# Designing a minibinder for vitelline membrane outer layer protein 1 homolog

A tryptophan, carrying the largest of the aromatic side chains, sits in a loop with two lysines close by. It marks the site considered here on the target, vitelline membrane outer layer protein 1 homolog. The binder is a 92-residue miniprotein with two helices.

Target sequence: MGPSASTALLLTISCCMWSTEPQQFSSVLSVPNGGSWGEWGPASFCSYGYANGFSLKVEKEQVLGDNTAVNGIRLYCNDSTEIESRVGPWGTWTRKRLCPGGYLVTFSLRVEPHQKMLDDTAVNNIGFKCSGGANLIGFGTKWGKFGPWSDSCSIGICGMKTRVEDAQGISDDTALNDVLFYCC

Starting binder: QQQDAEEQRQRQLQQEQDQIYAQKRQIQARIDANNAQALQQDLANGAGDLQGEQAYQQLQARVARLEKKQAPLFAQQDRLADREDRVFMQMN

Folding the sequences together gives this model.
Amino acid sequence: MGPSASTALLLTISCCMWSTEPQQFSSVLSVPNGGSWGEWGPASFCSYGYANGFSLKVEKEQVLGDNTAVNGIRLYCNDSTEIESRVGPWGTWTRKRLCPGGYLVTFSLRVEPHQKMLDDTAVNNIGFKCSGGANLIGFGTKWGKFGPWSDSCSIGICGMKTRVEDAQGISDDTALNDVLFYCC
Amino acid sequence: QQQDAEEQRQRQLQQEQDQIYAQKRQIQARIDANNAQALQQDLANGAGDLQGEQAYQQLQARVARLEKKQAPLFAQQDRLADREDRVFMQMN
């Protein structure tokens, strides 16, 4: 049970971590007003940097009153990566919103607070705070109400995963329902 | 003191956010009622029996009527959404 056995175990673990894990994160940001429907996509991370901007995939508003919502989020990382997790099939990507300084550190979701019938909530927009002091609002849709701000990353958001409802169910409710952001 | 004044400002911003949301709900209810009335009128006039090109043309005619009727309501919602965003940018 000597020190050499413990040292060999630590080196073995370090080698395995190199070959399999993309990036460690320090904490996870969440908000209480996301929806519970749909499936979580895979976690996706910047290579070694932090997100300083985003865009949204948004379905256009319809005259016939069809529900419109955000269907996806794309983060732009300062290490040249662009990341997505699960993205719904409808809509088009908006132009970017970029921090004028710093990285994305905090977020809030705009969601319809309570709906009759079911707890079928969808994300209609997202806001962020930048570590440099600016606040950003996405080019989402106009329905719903912003909820409370999440906790903040110490340095920046470095990854995310999204929860997206499939294109089936009671109505055509394909939409982003929730998101988690990872701090590094 | 100055901390109390800032707390009062934040409460006022929250109240404004709530008022804007309530107004957006009212406008959306009017939009939904207009859509329902337009559909019901088409069905009473036999649109449910239409198929193919005729059904498509009837749908396009309903959309055109609704676009005219709803344009000021959509513009009002857009102005409220812009105002909501400005309020949100000031909240802590």

Every structure and every effect on binding below is computed, not measured. Each mutant is built from and compared with the reference, the best design up to that point. Substitutions always belong to the binder.

## Mutant 1

What does p.Gln28Arg, in helix 1, do to the starting design?

Prediction: It is predicted to boost binding greatly. The start has no reliably modelled placement, whereas Arg28 hydrogen-bonds to target Asn67 and rests against target Trp143. Arginine's flat, positive tip may suit both a polar partner and an aromatic ring. This mutant becomes the reference.

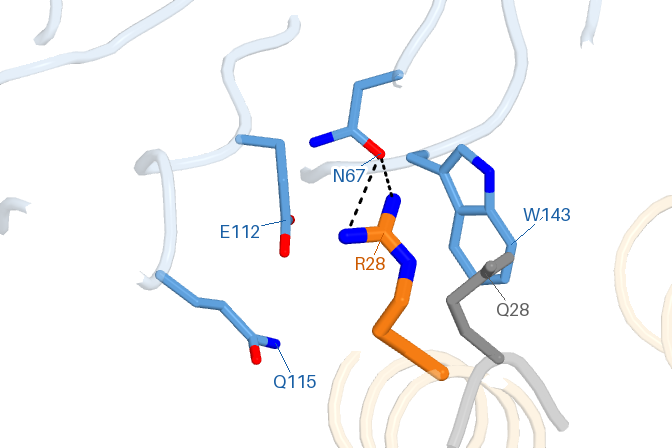
The p.Gln28Arg site, with the old side chain gray, the new one orange, and target Asn67, Glu112, Gln115 and Trp143 blue. Throughout, dashed lines are the polar contacts of just the one model drawn; a bond that most other predictions lack is treated as absent in the text.

## Mutant 2

How do p.Glu84Ile and p.Met89Arg, both in helix 2, fare together?

Prediction: Modelled binding diminishes sharply, and no convincing complex forms. In the reference, Glu84 pairs with target Arg110 and hydrogen-bonds to the target's Phe146 backbone, while Met89 lies against target Asn135 and Ile137. Losing the acid, putting a charge beside Ile137, or both could be responsible.

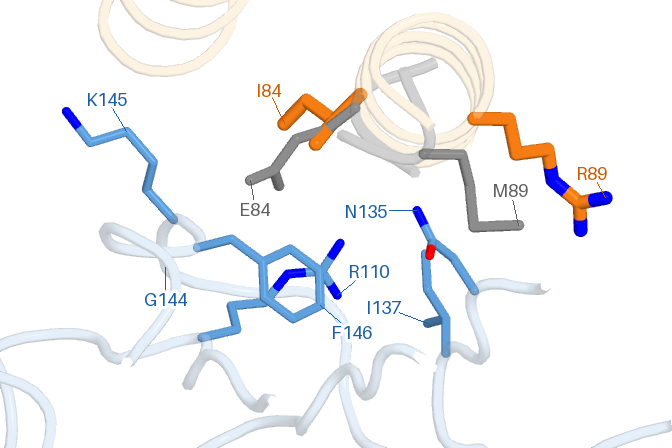
Substitutions p.Glu84Ile and p.Met89Arg overlaid on the reference pose, near target Arg110, Asn135, Ile137 and Phe146.

## Mutant 3

What follows from p.Arg28Tyr in helix 1?

Prediction: Binding is expected to diminish greatly. Tyrosine still touches target Trp143 but lacks the hydrogen bond to target Asn67. Binder Val63 and Gln77 also lose hold of target Leu64 and Lys142, respectively. Contact with the tryptophan alone seems insufficient, so arginine's charge or flexibility may matter.

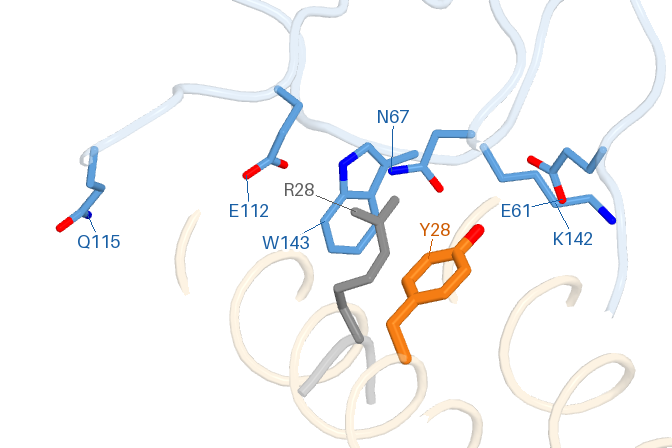
The p.Arg28Tyr site with target Asn67, Lys142 and Trp143.

## Mutant 4

Helix 2 receives two smaller side chains, p.Gln77Ser and p.Phe88Leu. What happens?

Prediction: The pair is predicted to boost binding. Like glutamine, Ser77 hydrogen-bonds to target Lys142 and touches Trp143. Leu88 keeps phenylalanine's contacts with target Ser108, Phe146 and Trp149, gives up Ile137, and adds a backbone hydrogen bond to Trp149. Leucine may fit more easily beside these rings, but neither substitution can be credited alone. Both carry forward.

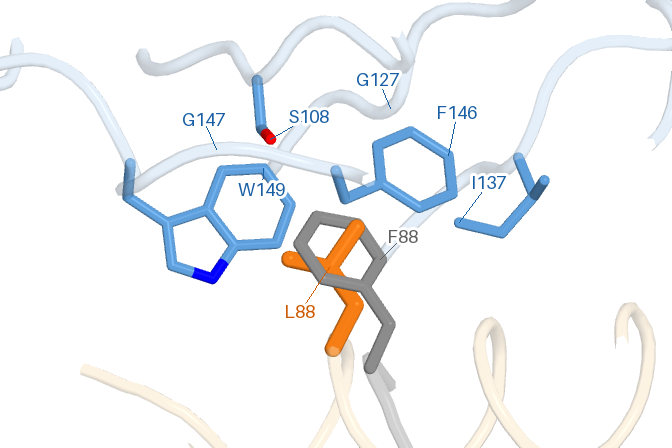
The p.Phe88Leu site among target Ser108, Ile137, Phe146 and Trp149.

## Mutant 5

What is the effect of p.Lys24Leu in helix 1?

Prediction: Computed binding diminishes severely, leaving the binder without a dependable placement. Lys24 sits near the like-charged target Arg110, but also touches target Trp143 and hydrogen-bonds to the backbone of the flanking Lys142 and Gly144. Leucine's side chain cannot make those bonds, which probably outweighs any relief from repulsion.

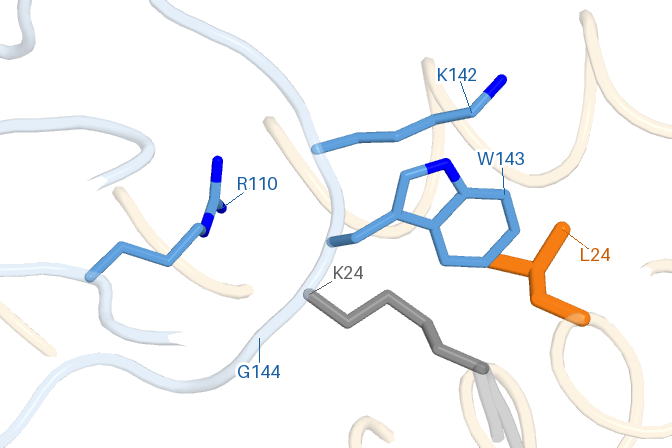
Substitution p.Lys24Leu overlaid on the reference pose, beside target Arg110, Lys142, Trp143 and Gly144.

## Mutant 6

How does the beta-branched p.Lys24Ile compare with the reference?

Prediction: It too is predicted to diminish binding greatly, again without a credible docked structure. Isoleucine likewise offers the target's loop backbone no side-chain donor, suggesting that the trouble goes beyond leucine's shape.

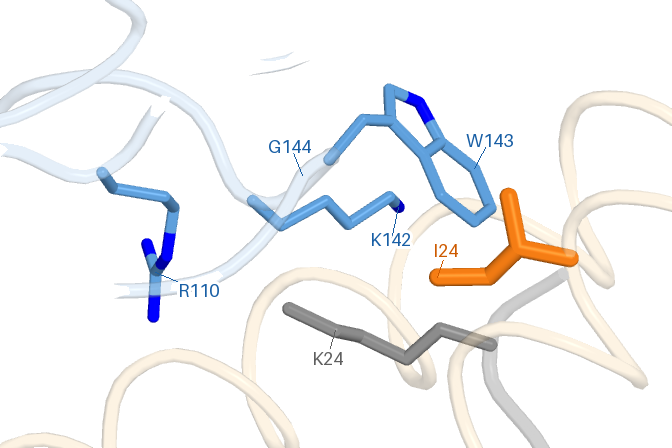
Substitution p.Lys24Ile superimposed on the reference pose, with target Arg110, Lys142, Trp143 and Gly144.

## Mutant 7

What comes of removing two acids, with p.Asp18Gln in helix 1 and p.Glu67Met in helix 2?

Prediction: Modelled binding is essentially unchanged, so the reference stays. At position 18, a hydrogen bond replaces the salt bridge to target Lys145. Met67 touches target Val63 as glutamate does, though binder Asn35 parts from target Leu64. Neither charge appears essential.

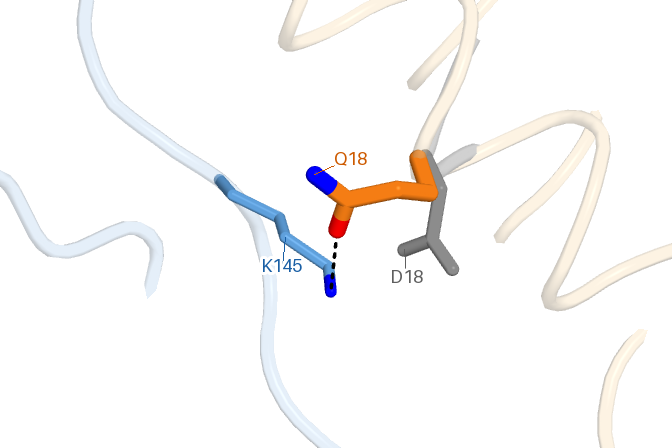
The p.Asp18Gln site beside target Lys145.

## Mutant 8

Does p.Asn92Met, at the binder's C-terminus, alter binding?

Prediction: No appreciable change is expected. Either residue only grazes target Lys129 and Trp149, which may explain the indifference. A new contact between binder Tyr21 and target Pro113 brings no evident benefit.

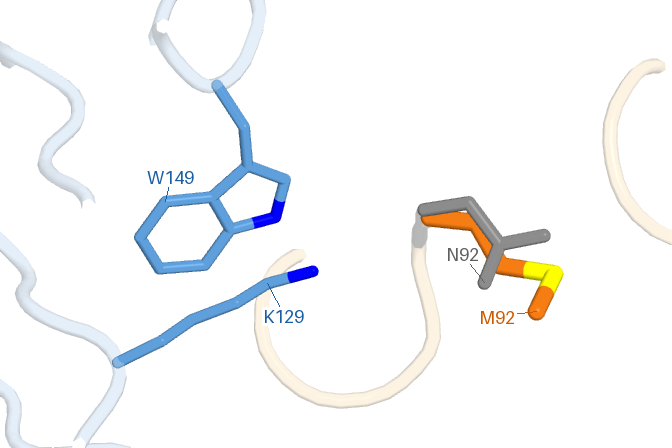
The p.Asn92Met site with target Lys129 and Trp149.

## Mutant 9

What does an aromatic ring in helix 2, p.Glu67Phe, do?

Prediction: Computed binding holds steady. Phenylalanine leans on target Val63, as glutamate and methionine do, so this contact seems to tolerate quite different chemistries.

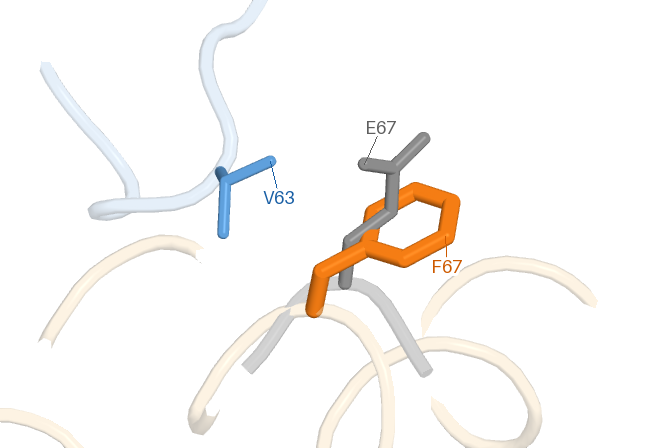
The p.Glu67Phe site next to target Val63.

## Mutant 10

How does the interface respond to p.Ser77Arg in helix 2?

Prediction: This substitution is predicted to boost binding. Arg77 gives up serine's hydrogen bond to target Lys142, still lies against Lys142 and Trp143, and forms a salt bridge with target Glu61. That charge pair plausibly outweighs losses elsewhere, including binder Gln17's contacts with target Lys145 and Phe146. Arg77 joins the reference.

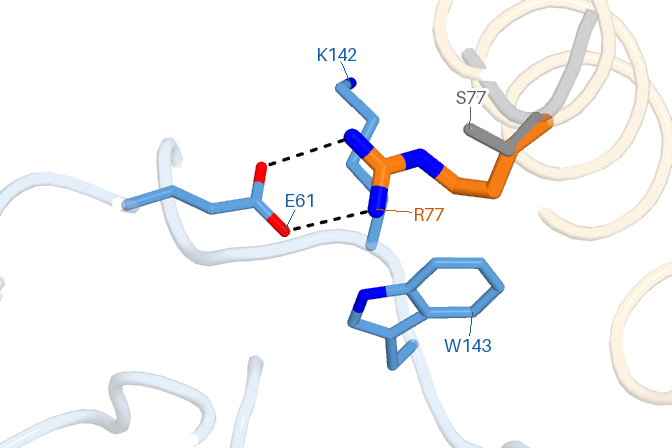
The p.Ser77Arg site with target Glu61, Lys142 and Trp143.

## Mutant 11

What if p.Arg77Gln restores the starting residue?

Prediction: Binding diminishes in the model. Glutamine keeps the packing against target Lys142 and Trp143 and hydrogen-bonds to the Lys142 backbone, but the salt bridge to target Glu61 disappears. Both neutral residues trail arginine, supporting a role for its charge and reach.

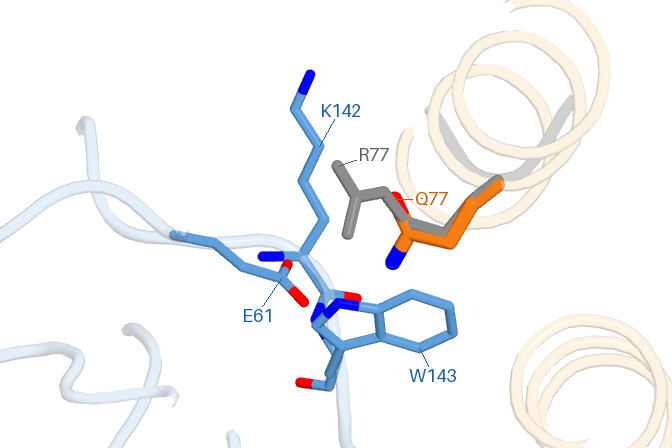
The p.Arg77Gln site among target Glu61, Lys142 and Trp143.

## Mutant 12

Each helix gains an aromatic residue, through p.Asp18Trp and p.Met89Phe. What results?

Prediction: Expected binding stays about level, and neither is kept. Trp18 trades the salt bridge with target Lys145 for packing against that lysine and target Pro113. Phe89 takes over methionine's contacts with target Asn135 and Ile137. Both positions seem to accept bulk, although opposing effects could cancel.

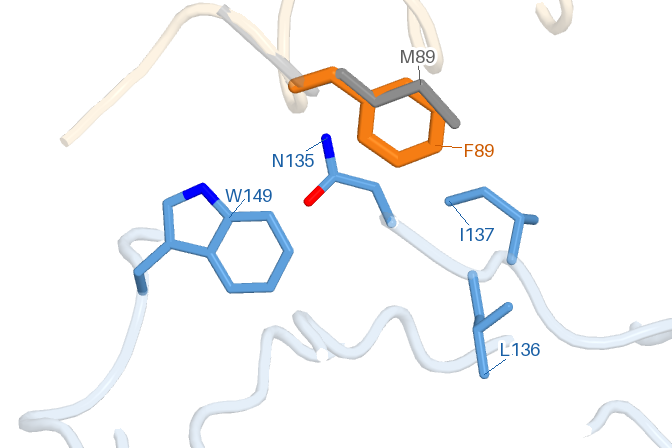
The p.Met89Phe site near target Asn135, Leu136, Ile137 and Trp149.

## Mutant 13

What is the combined effect of p.Lys24Met in helix 1 and p.Leu88Tyr in helix 2?

Prediction: Together they are predicted to diminish binding steeply. Met24 touches target Trp143 but lacks lysine's hydrogen bonds to the loop backbone. Of leucine's contacts, Tyr88 retains only the packing against target Trp149. Earlier mutants cast suspicion on Met24, but the larger, more polar tyrosine may contribute.

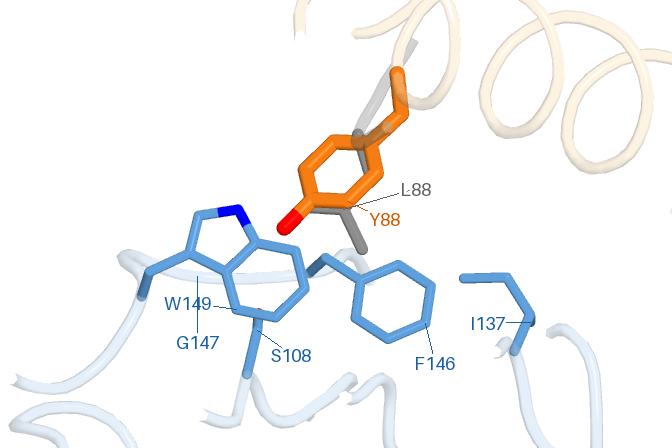
The p.Leu88Tyr site with target Ser108, Phe146 and Trp149.

## Mutant 14

Does p.Leu66Met in helix 2 make a difference?

Prediction: Modelled binding is much the same. Methionine preserves leucine's contact with target Val63 and also reaches target Leu64, but extra packing on this loop apparently adds little.

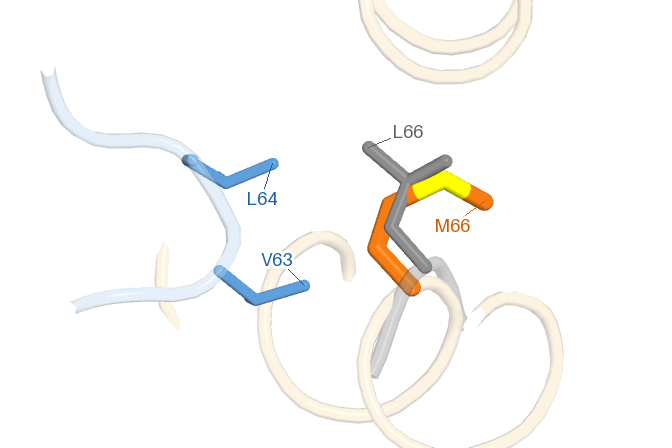
The p.Leu66Met site beside target Val63 and Leu64.

## Mutant 15

How do p.Arg77Asn and p.Ala81Thr, a turn apart in helix 2, affect binding?

Prediction: They greatly diminish computed binding. Both new residues hydrogen-bond to the backbone of target Lys142, a residue their predecessors only pack against. However, the salt bridge to target Glu61 is gone, and binder Lys24 loses its bond to target Gly144. Asparagine's short reach and threonine's added bulk are both possible causes.

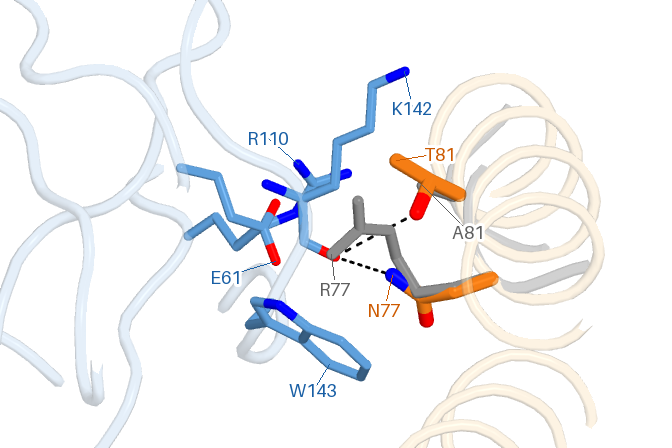
Substitutions p.Arg77Asn and p.Ala81Thr with target Glu61, Arg110, Lys142 and Trp143.

## Mutant 16

What does p.Glu84Phe do in helix 2?

Prediction: It is predicted to diminish binding drastically, and the binder's placement becomes uncertain. A phenyl ring can reproduce neither glutamate's salt bridge to target Arg110 nor its hydrogen bond to the target's Phe146 backbone. Made alone, this substitution strengthens the case for an acid here.

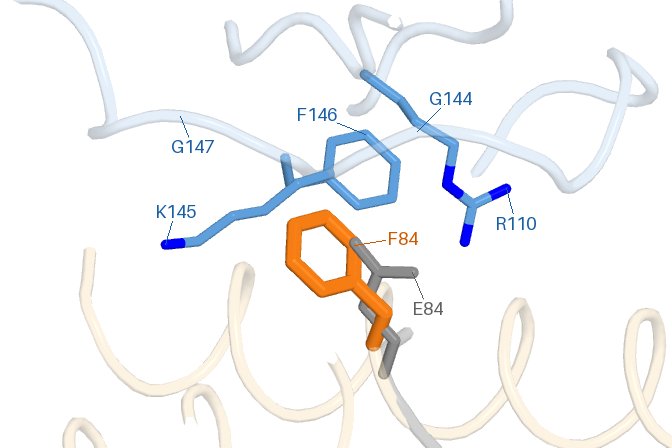
Substitution p.Glu84Phe overlaid on the reference pose, near target Arg110, Lys145 and Phe146.

## Mutant 17

What happens when p.Leu88Val shortens a helix 2 side chain?

Prediction: Binding is expected to remain comparable, and leucine stays. Valine loses contact with target Ser108 but keeps target Phe146 and Trp149, including the backbone hydrogen bond. The aromatic partners therefore seem the more important ones.

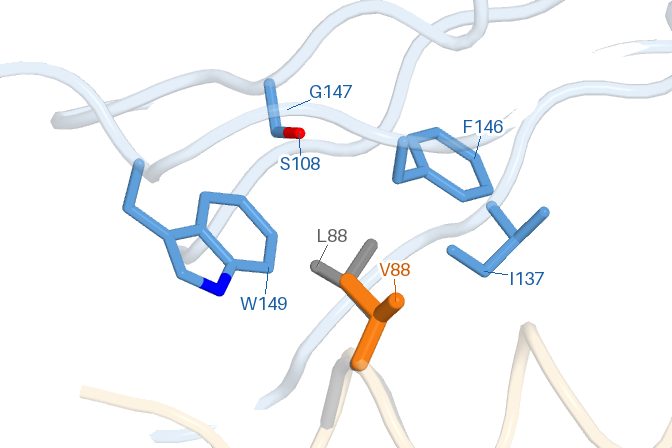
The p.Leu88Val site among target Ser108, Phe146 and Trp149.

## Mutant 18

How does p.Lys24Tyr fare in helix 1?

Prediction: Modelled binding diminishes greatly. Tyrosine keeps the contact with target Trp143 and the bond to the Gly144 backbone, and adds a hydrogen bond to target Glu112, but loses the bond to the Lys142 backbone. Lysine's ammonium group may be especially suited to bridging this loop's carbonyls.

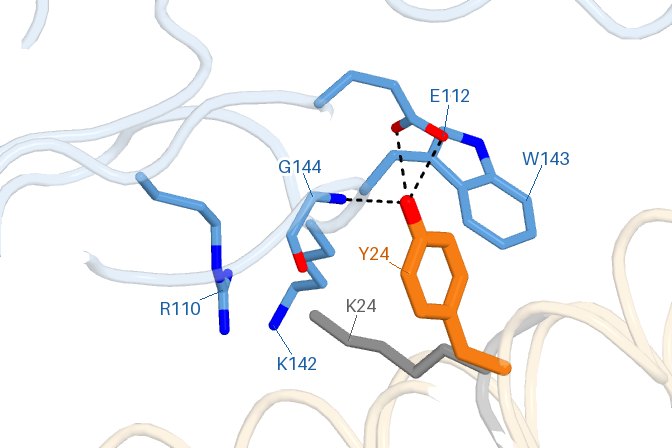
The p.Lys24Tyr site with target Glu112, Lys142, Trp143 and Gly144.

## The resulting design

The best design is mutant 10, which differs from the start by p.Gln28Arg, p.Gln77Arg and p.Phe88Leu and is predicted to bind far better.

Its sequence: QQQDAEEQRQRQLQQEQDQIYAQKRQIRARIDANNAQALQQDLANGAGDLQGEQAYQQLQARVARLEKKQAPLFAQRDRLADREDRVLMQMN

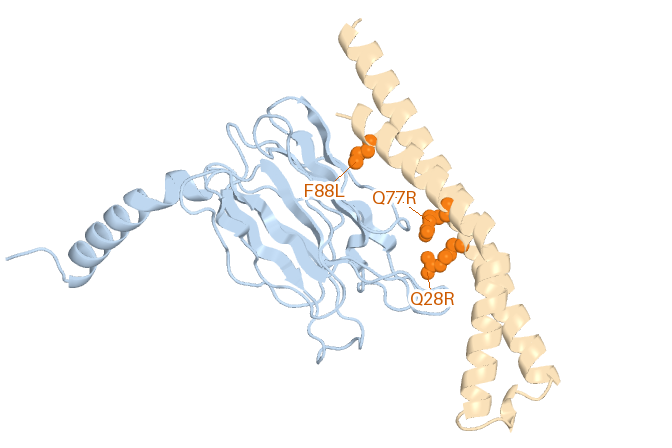
The whole final complex, with the target pale blue, the binder pale orange, and side chains that differ from the start as orange spheres.

## What this target wants

The predictions favor a binder that surrounds target Trp143 with long, positive side chains. Lys24 bonds to the loop backbone, Arg77 reaches target Glu61, and Arg28 lies against the tryptophan, although its bond to target Asn67 is absent from the final model. Binder Ile27 and Ile31 add nonpolar packing there.

They also favor Glu84 opposite target Arg110, which pairs with binder Asp85 as well, and a compact aliphatic residue, leucine or valine, at position 88 against target Phe146 and Trp149. Binder positions 18, 66, 67, 89 and 92 tolerate the substitutions tried without predicted gain.

The changes to avoid, by these predictions, are hydrophobic or aromatic replacements for Lys24 or Glu84, glutamine or tyrosine at position 28, and shorter neutral residues in place of Arg77.